Client: The surface my nanobody covers belongs to a DNA-entry nuclease from Bacillaceae, possibly a single domain of it. What does that surface offer?

The target is: MNEPLQELLTEHIPIQYYDNGWMMYHPYFHPNHMKKYSDSDCEYLCKYYEIDGVELMSLALGRPPKSIVQKIHILKKNNLYEHYKNLNKHWL

The starting nanobody is: QVQLVESGGGLVQAGGSLRLSCAASGRPLTGFAVGWFRQAQGKEREFVATIIWFNGSTYYTNSVKGRFTISRDDATNTVYLQMNSLKPEDTAIYYCAAGPLLPNGTYISAKDYNYWGQGTQVTVSS

Predicted starting complex, target first:
Amino acid sequence: MNEPLQELLTEHIPIQYYDNGWMMYHPYFHPNHMKKYSDSDCEYLCKYYEIDGVELMSLALGRPPKSIVQKIHILKKNNLYEHYKNLNKHWL
Amino acid sequence: QVQLVESGGGLVQAGGSLRLSCAASGRPLTGFAVGWFRQAQGKEREFVATIIWFNGSTYYTNSVKGRFTISRDDATNTVYLQMNSLKPEDTAIYYCAAGPLLPNGTYISAKDYNYWGQGTQVTVSS
């Protein structure tokens, strides 16, 4: 009797995908869409993006895959990606 | 990169209670489901309970609903399974598991979980 988490909370809003397979904005999966990224969000993103990949990161941060990639690009352009990736936290 | 260590197993009389702990290390679990499976002697590993880390949602197999409670502690990166009203049928090795979130994941299948602990024995005597 266990239903996928996604179906319980979508309220019958269909999940839509771009041609590349990335999920389009969905209010259940992306509750943080259009909200500012906190420093903690940026640290998580930069440390784990290459390990998790865009789709897991999208779900973990509650933001569409397109937003995740755009934020990574902005952080790299502003020379902040390596800064956040190397912040001194002891998660090993 | 996630290490899971279970503790809290043991021998308990039917009707008793036991609390399992699963300490996770290596990274934050924000993007993960973390849960418990159990395997009785001679049987396949079966789903018990899971918690979705970022929002705290929980899911239970039917035979444990109302008796078992899964919870998490962000400060210690630990998942707990409180087991009340234990029955001999609950006797098993209990495994902690963590797996990445997936849009189509059910979180009741062992294949959705990438990291596993070594297991802790729970024995419920009549």

Consultant: Mostly helices, with some flanking loops. Every structure and binding effect here is a computer prediction, not a measurement. Numbering runs sequentially along each chain, without an antibody scheme.

The binder's CDR1 loop covers an aromatic patch of target Tyr44, Tyr48 and Trp91, with binder Arg27 forming a salt bridge to target Asp52. CDR3 lies across target Leu56, Leu59 and Met23, and joins CDR2 in reaching the target's N-terminal helix. Each mutant is compared with the parent, meaning the best design so far.

Client: What happens on mutating binder tyrosine 107 to phenylalanine?

Consultant: Predicted affinity is lower. Tyr107, in CDR3, only grazes target Leu5 and Gln6, yet without its hydroxyl the binder has no reliable placement. Such light contacts do not explain the loss.

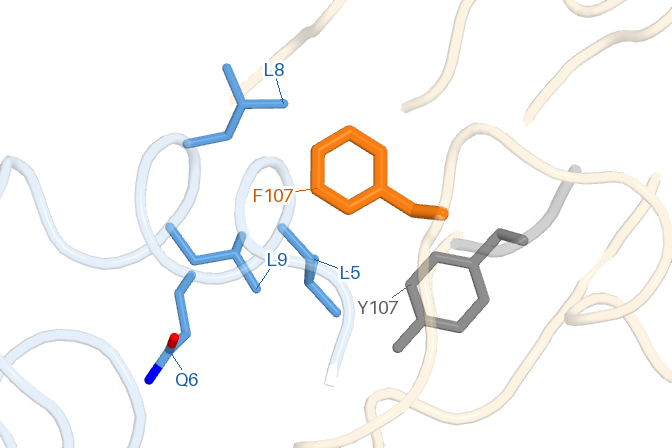
Tyrosine 107 to phenylalanine near target Leu5, Gln6, Leu8 and Leu9, with the old side chain gray, the new one orange and target residues blue. Only one of the repeated predictions is pictured each time, with dashes for its possible hydrogen bonds; the text goes by what most predictions agree on, which may be fewer bonds.

Client: And leucine 101 to tyrosine?

Consultant: That is predicted to be deleterious. Leu101 in CDR3 rests against target Leu59, a natural pairing of aliphatic side chains. The mutant's pose is uncertain, perhaps because a long, rigid phenol fits that space poorly.

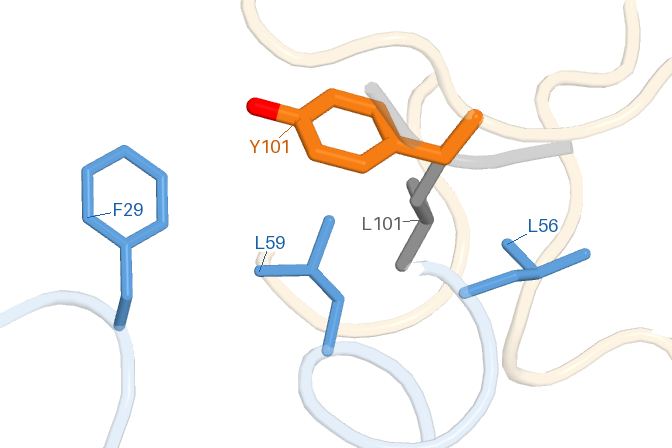
Leucine 101 to tyrosine, beside target Phe29, Leu56 and Leu59.

Client: How about aspartate 112 to glutamate?

Consultant: It is superior by the score and becomes the parent. This CDR3 mutation keeps the charge and adds one methylene. Neither residue touches the target consistently, so any benefit is presumably indirect, perhaps through the loop's shape.

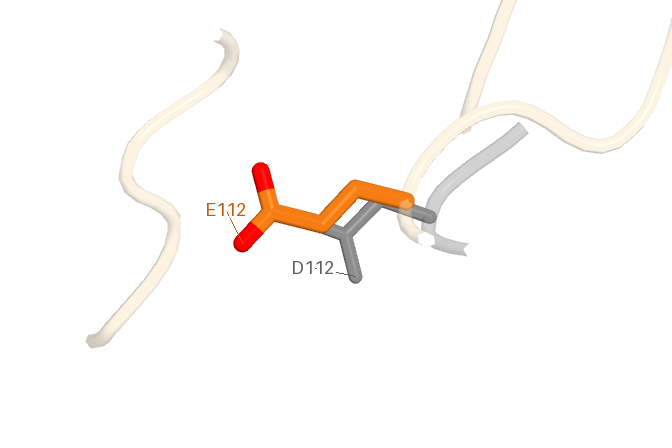
Aspartate 112 to glutamate, with no target residue close enough to show.

Client: Suppose we combine threonine 30 to leucine with glycine 105 to leucine?

Consultant: Predicted affinity is much lower. In the parent, Thr30 of CDR1 sits against target Tyr44 and Ala60, while Gly105 of CDR3 skims target Gln6. The double mutant has no dependable pose, and this result alone cannot assign blame.

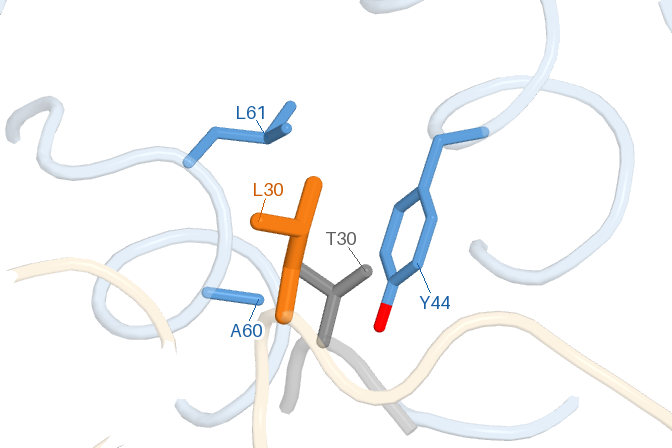
Threonine 30 to leucine, one mutation of the pair, near target Tyr44, Ala60 and Leu61.

Client: What about glycine 105 to leucine alone?

Consultant: It is predicted to be strongly deleterious. The slight touch on target Gln6 gives way to an uncertain pose, so this mutation suffices for a large loss. Glycine permits backbone angles that other residues resist, and CDR3 may need them here.

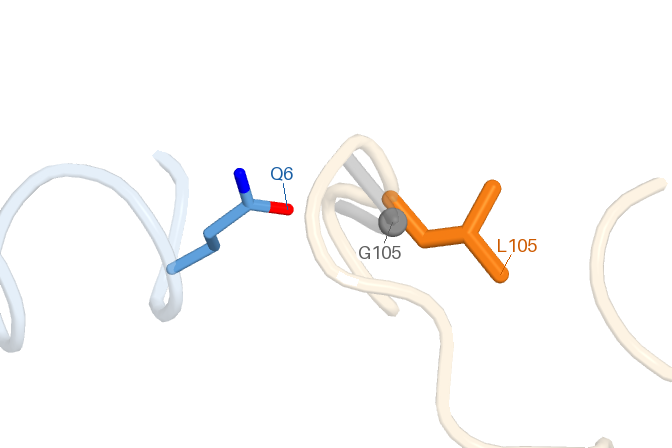
Glycine 105 to leucine, next to target Gln6.

Client: And threonine 106 to serine together with isoleucine 108 to aspartate?

Consultant: The pair is inferior by the score. The binder shifts on the target, although neither CDR3 position holds a steady contact before or after. Ile108 meets target Asn2 in the starting design, but not consistently in this parent.

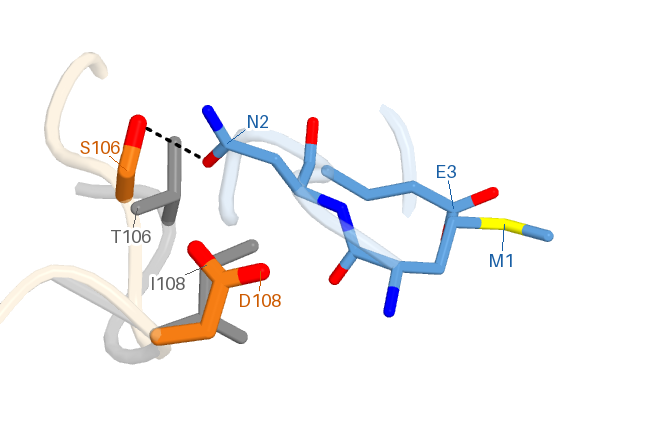
Threonine 106 to serine and isoleucine 108 to aspartate near target Met1, Asn2 and Glu3, with the old binder laid onto the new pose.

Client: How does glycine 31 to proline fare?

Consultant: Predicted affinity is far lower. The backbone of Gly31, in CDR1, hydrogen-bonds to target Tyr44, whereas the mutant cannot be placed with confidence. Proline lacks an amide hydrogen and restricts the backbone, and either could disrupt that bond.

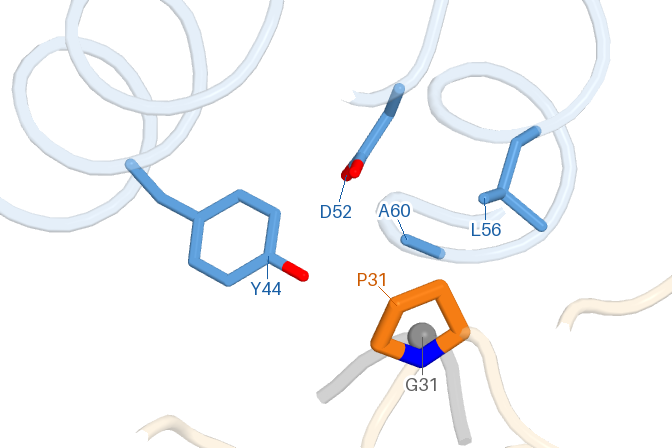
Glycine 31 to proline, among target Tyr44, Asp52, Leu56 and Ala60.

Client: What does threonine 30 to leucine do by itself?

Consultant: It is predicted to be deleterious in this parent. Leucine keeps threonine's packing against target Tyr44 and Ala60. Elsewhere, binder Tyr107 gains packing with target Leu5, and binder Ile108 with target Asn2. The contacts leave the loss unexplained: touching more need not mean scoring better.

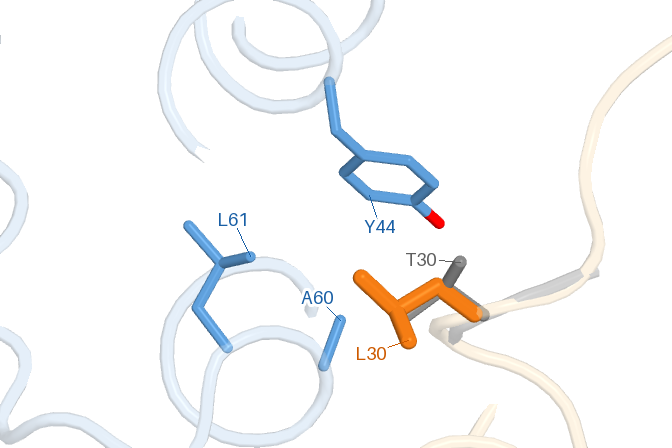
Threonine 30 to leucine, beside target Tyr44, Ala60 and Leu61.

Client: And isoleucine 108 to aspartate by itself?

Consultant: This mutant is inferior by the score, even without the serine at 106. Neither side chain contacts the target steadily. Replacing a hydrophobic group with a charge might unsettle CDR3, but the contacts cannot confirm that.

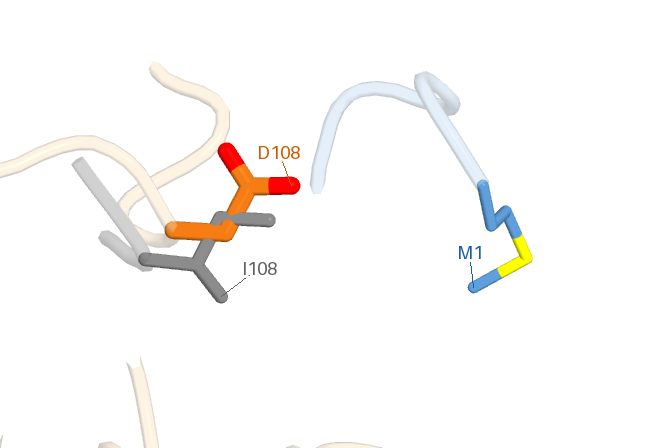
Isoleucine 108 to aspartate, near target Met1.

Client: What about glycine 105 to tyrosine?

Consultant: Predicted affinity is again much lower. The glycine's glancing contact with target Gln6 is replaced by an unreliable pose. Since aliphatic and aromatic replacements fare alike, the loop probably needs glycine's flexibility or small size.

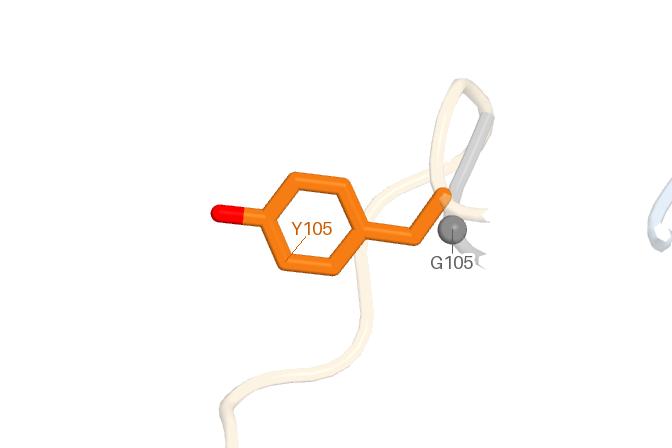
Glycine 105 to tyrosine, with no target residue close enough to show.

Client: And proline 28 to alanine?

Consultant: That is predicted to be highly deleterious. Pro28 in CDR1 nestles against target Tyr44, Tyr48 and Trp91, and proline rings pack well on aromatic faces. Alanine offers less surface and a looser backbone, which may be why no convincing pose emerges.

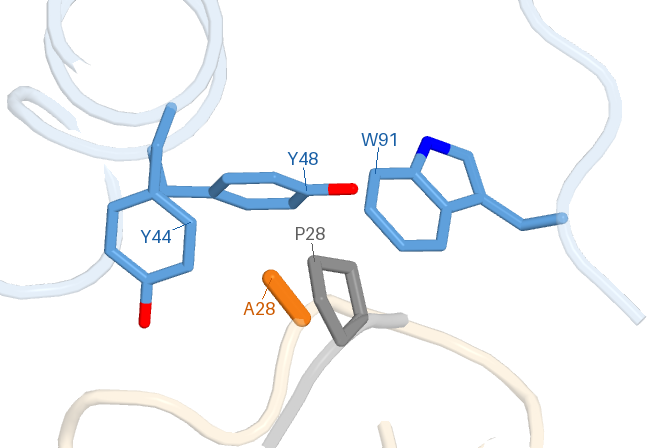
Proline 28 to alanine by target Tyr44, Tyr48 and Trp91, with the mutant laid onto the parent's pose.

Client: How about tyrosine 107 to serine?

Consultant: It is far inferior by the score. Tyr107 only brushes target Gln6 in this parent, yet the mutant's placement is uncertain. Phenylalanine keeps the ring and serine a hydroxyl, and neither suffices, suggesting that the whole tyrosine supports the loop.

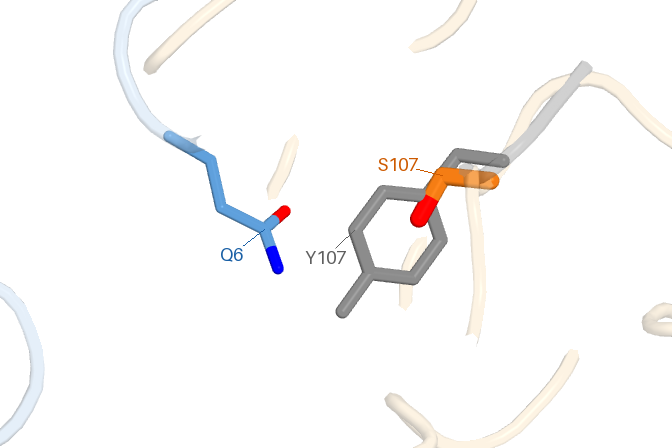
Tyrosine 107 to serine near target Gln6, with the mutant laid onto the parent's pose.

Client: What happens with proline 28 to methionine?

Consultant: Predicted affinity is sharply lower. No trustworthy pose replaces proline's fit against target Tyr44, Tyr48 and Trp91. Methionine has ample hydrophobic surface, so that property alone seems insufficient.

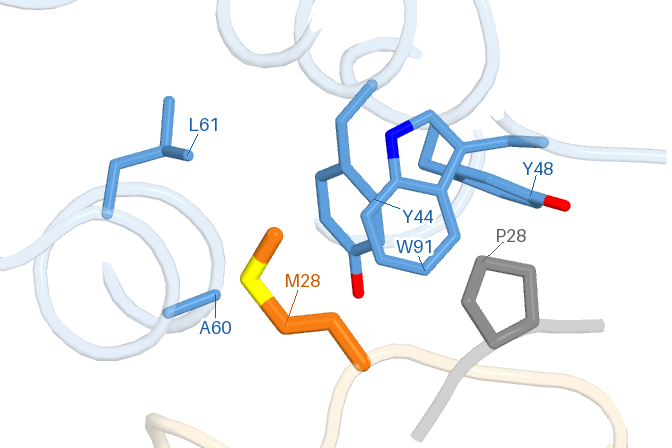
Proline 28 to methionine, among target Tyr44, Tyr48, Ala60, Leu61 and Trp91.

Client: And threonine 30 to isoleucine?

Consultant: The mutation is predicted to be deleterious. Isoleucine still meets target Tyr44 but loses threonine's packing on target Ala60, and binder Gly31 loses its backbone hydrogen bond to Tyr44. A bulkier branch close to the backbone may nudge CDR1 out of place.

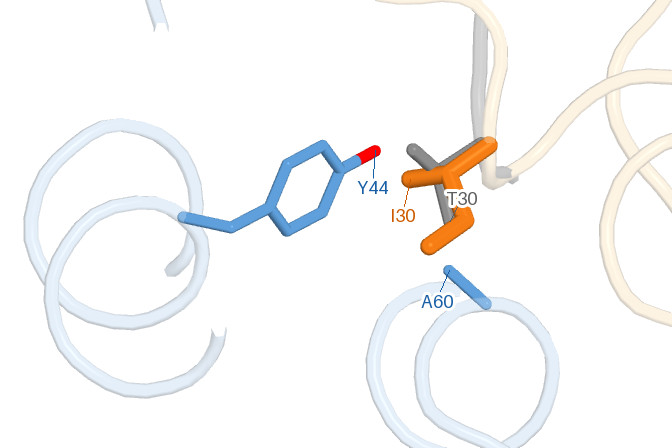
Threonine 30 to isoleucine, beside target Tyr44 and Ala60.

Client: What about proline 28 to tyrosine?

Consultant: It is greatly inferior by the score. In place of proline's packing on target Tyr44, Tyr48 and Trp91, there is no credible pose. Small, flexible and aromatic replacements all lose heavily, which points to proline's compact, rigid ring.

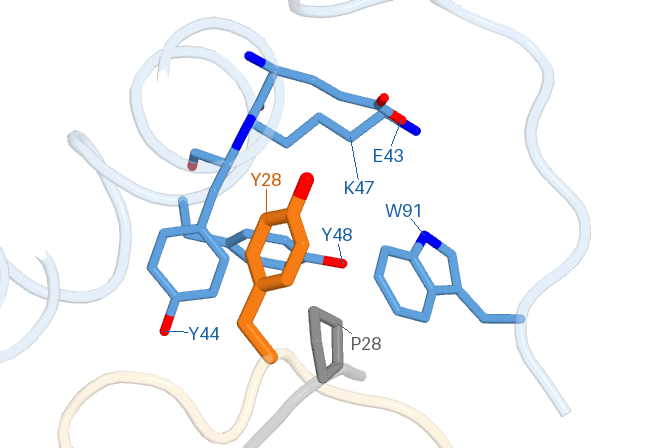
Proline 28 to tyrosine near target Glu43, Tyr44, Lys47, Tyr48 and Trp91, with the mutant laid onto the parent's pose.

Client: And binder tyrosine 59 to phenylalanine?

Consultant: Predicted affinity is lower. This CDR2 tyrosine leans on target Pro4 in the parent, while phenylalanine leans on target Leu5. The hydroxyl may help position the ring along this partly polar helix, though it makes no steady hydrogen bond to the target in this parent.

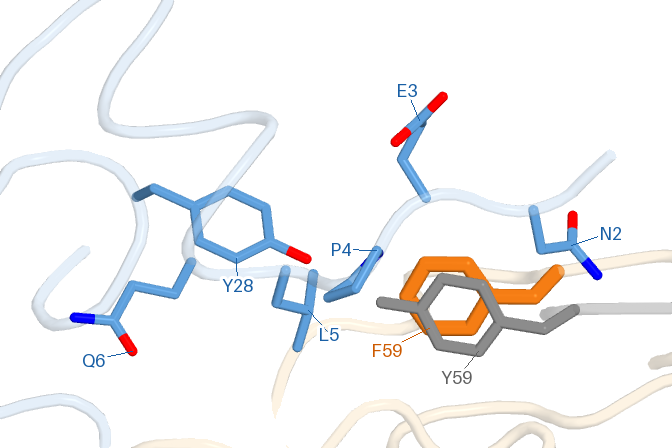
Tyrosine 59 to phenylalanine, near target Glu3, Pro4, Leu5 and Gln6.

Client: How does phenylalanine 54 to tyrosine fare?

Consultant: It is predicted to be neutral, so the parent stays. Phe54 in CDR2 lies against target Pro31, whereas tyrosine makes only faint contact with target Pro31, Leu59 and Ala60. That packing apparently matters little.

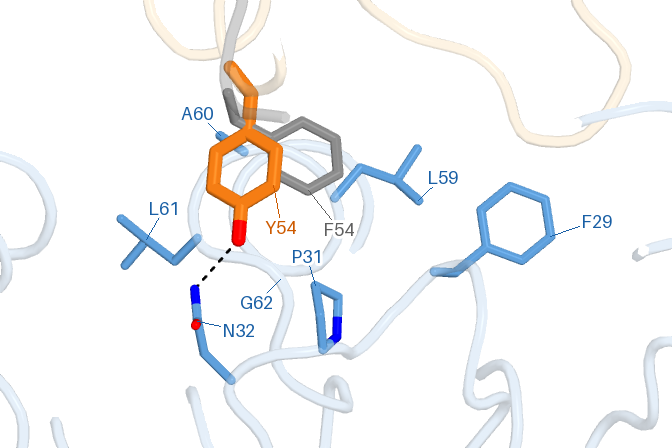
Phenylalanine 54 to tyrosine, near target Pro31, Leu59 and Ala60.

Client: What about leucine 102 to serine?

Consultant: Predicted affinity is much higher, and this mutant, which retains Glu112, becomes the parent. Leu102 in CDR3 just skims target Gln6 and Leu59, and serine skims only Leu59. No new contact explains the gain. A small polar residue may suit a spot where leucine buries little surface.

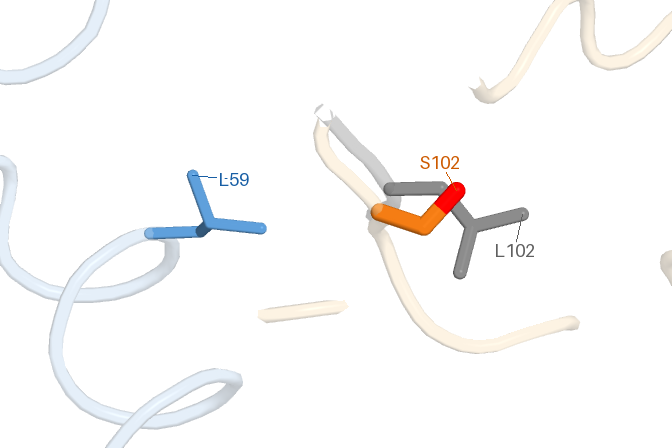
Leucine 102 to serine, next to target Leu59.

Client: And threonine 30 to leucine with phenylalanine 54 to serine?

Consultant: The pair is predicted to be beneficial, and both mutations are kept. Leu30 preserves the packing on target Tyr44 and Ala60. Ser54 gives up phenylalanine's contact with target Pro31 and lightly touches target Leu59 and Ala60, while binder Tyr59 gains a hydrogen bond to target Gln6.

Less bulk at 54 might let CDR2 settle differently. However, Ser54 never appears alone, and Leu30 alone loses ground in an earlier parent, so neither can take the credit.

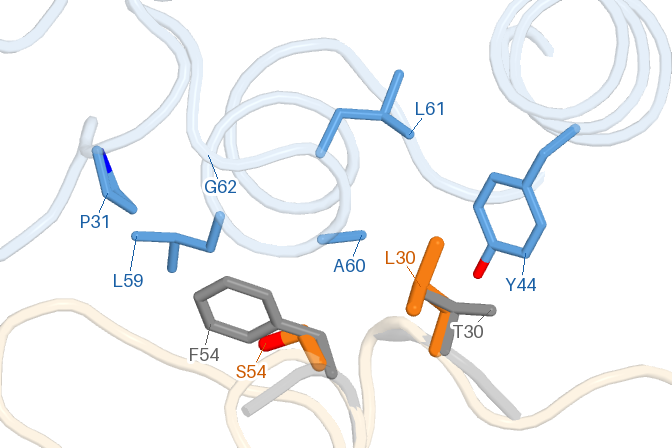
Threonine 30 to leucine and phenylalanine 54 to serine, near target Pro31, Tyr44, Leu59 and Ala60.

Client: Which design is best overall?

Consultant: That mutant, carrying Leu30, Ser54, Ser102 and Glu112. Its predicted affinity is far higher than the starting design's, and its interface is modelled with confidence.

Its sequence is: QVQLVESGGGLVQAGGSLRLSCAASGRPLLGFAVGWFRQAQGKEREFVATIIWSNGSTYYTNSVKGRFTISRDDATNTVYLQMNSLKPEDTAIYYCAAGPLSPNGTYISAKEYNYWGQGTQVTVSS

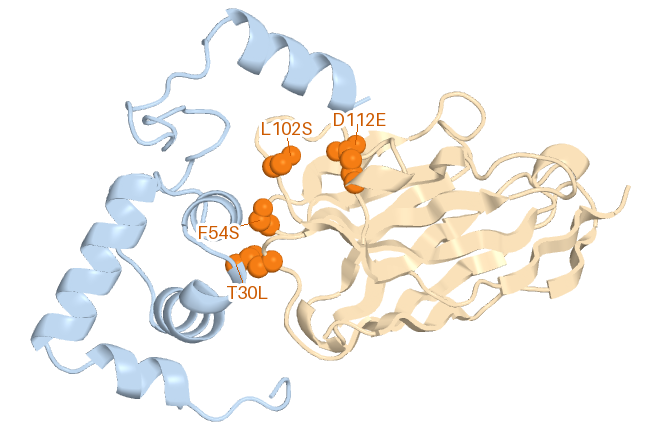
The whole final complex, with the target pale blue, the binder pale orange and side chains that differ from the start as orange spheres.

Client: So what does this target want from a binder?

Consultant: The predictions favor a rigid proline at binder position 28 against target Tyr44, Tyr48 and Trp91, and glycine at 31 for the backbone bond to Tyr44. Binder Arg27, never varied, adds a hydrogen bond to Tyr44, packing on Tyr48 and the salt bridge to target Asp52. Position 30 should span target Tyr44 and Ala60, with threonine or, in the final combination, leucine.

In CDR3, they favor nonpolar Pro100, Leu101 and Pro103 over target Leu56, Leu59 and Met23, though only 101 is probed among these. Small, polar serine suits 102, and glutamate suits 112. In CDR2, Tyr59 supplies a ring against target Glu3 and a hydrogen bond to target Gln6, while 54 need not be aromatic.

They disfavor replacing binder Pro28, Tyr59 or Tyr107, and placing isoleucine at 30, proline at 31, tyrosine at 101, bulk at 105 or aspartate at 108. Several of those positions hardly meet the target, so the predictions favor preserving the loops' likely supports as carefully as their contacts.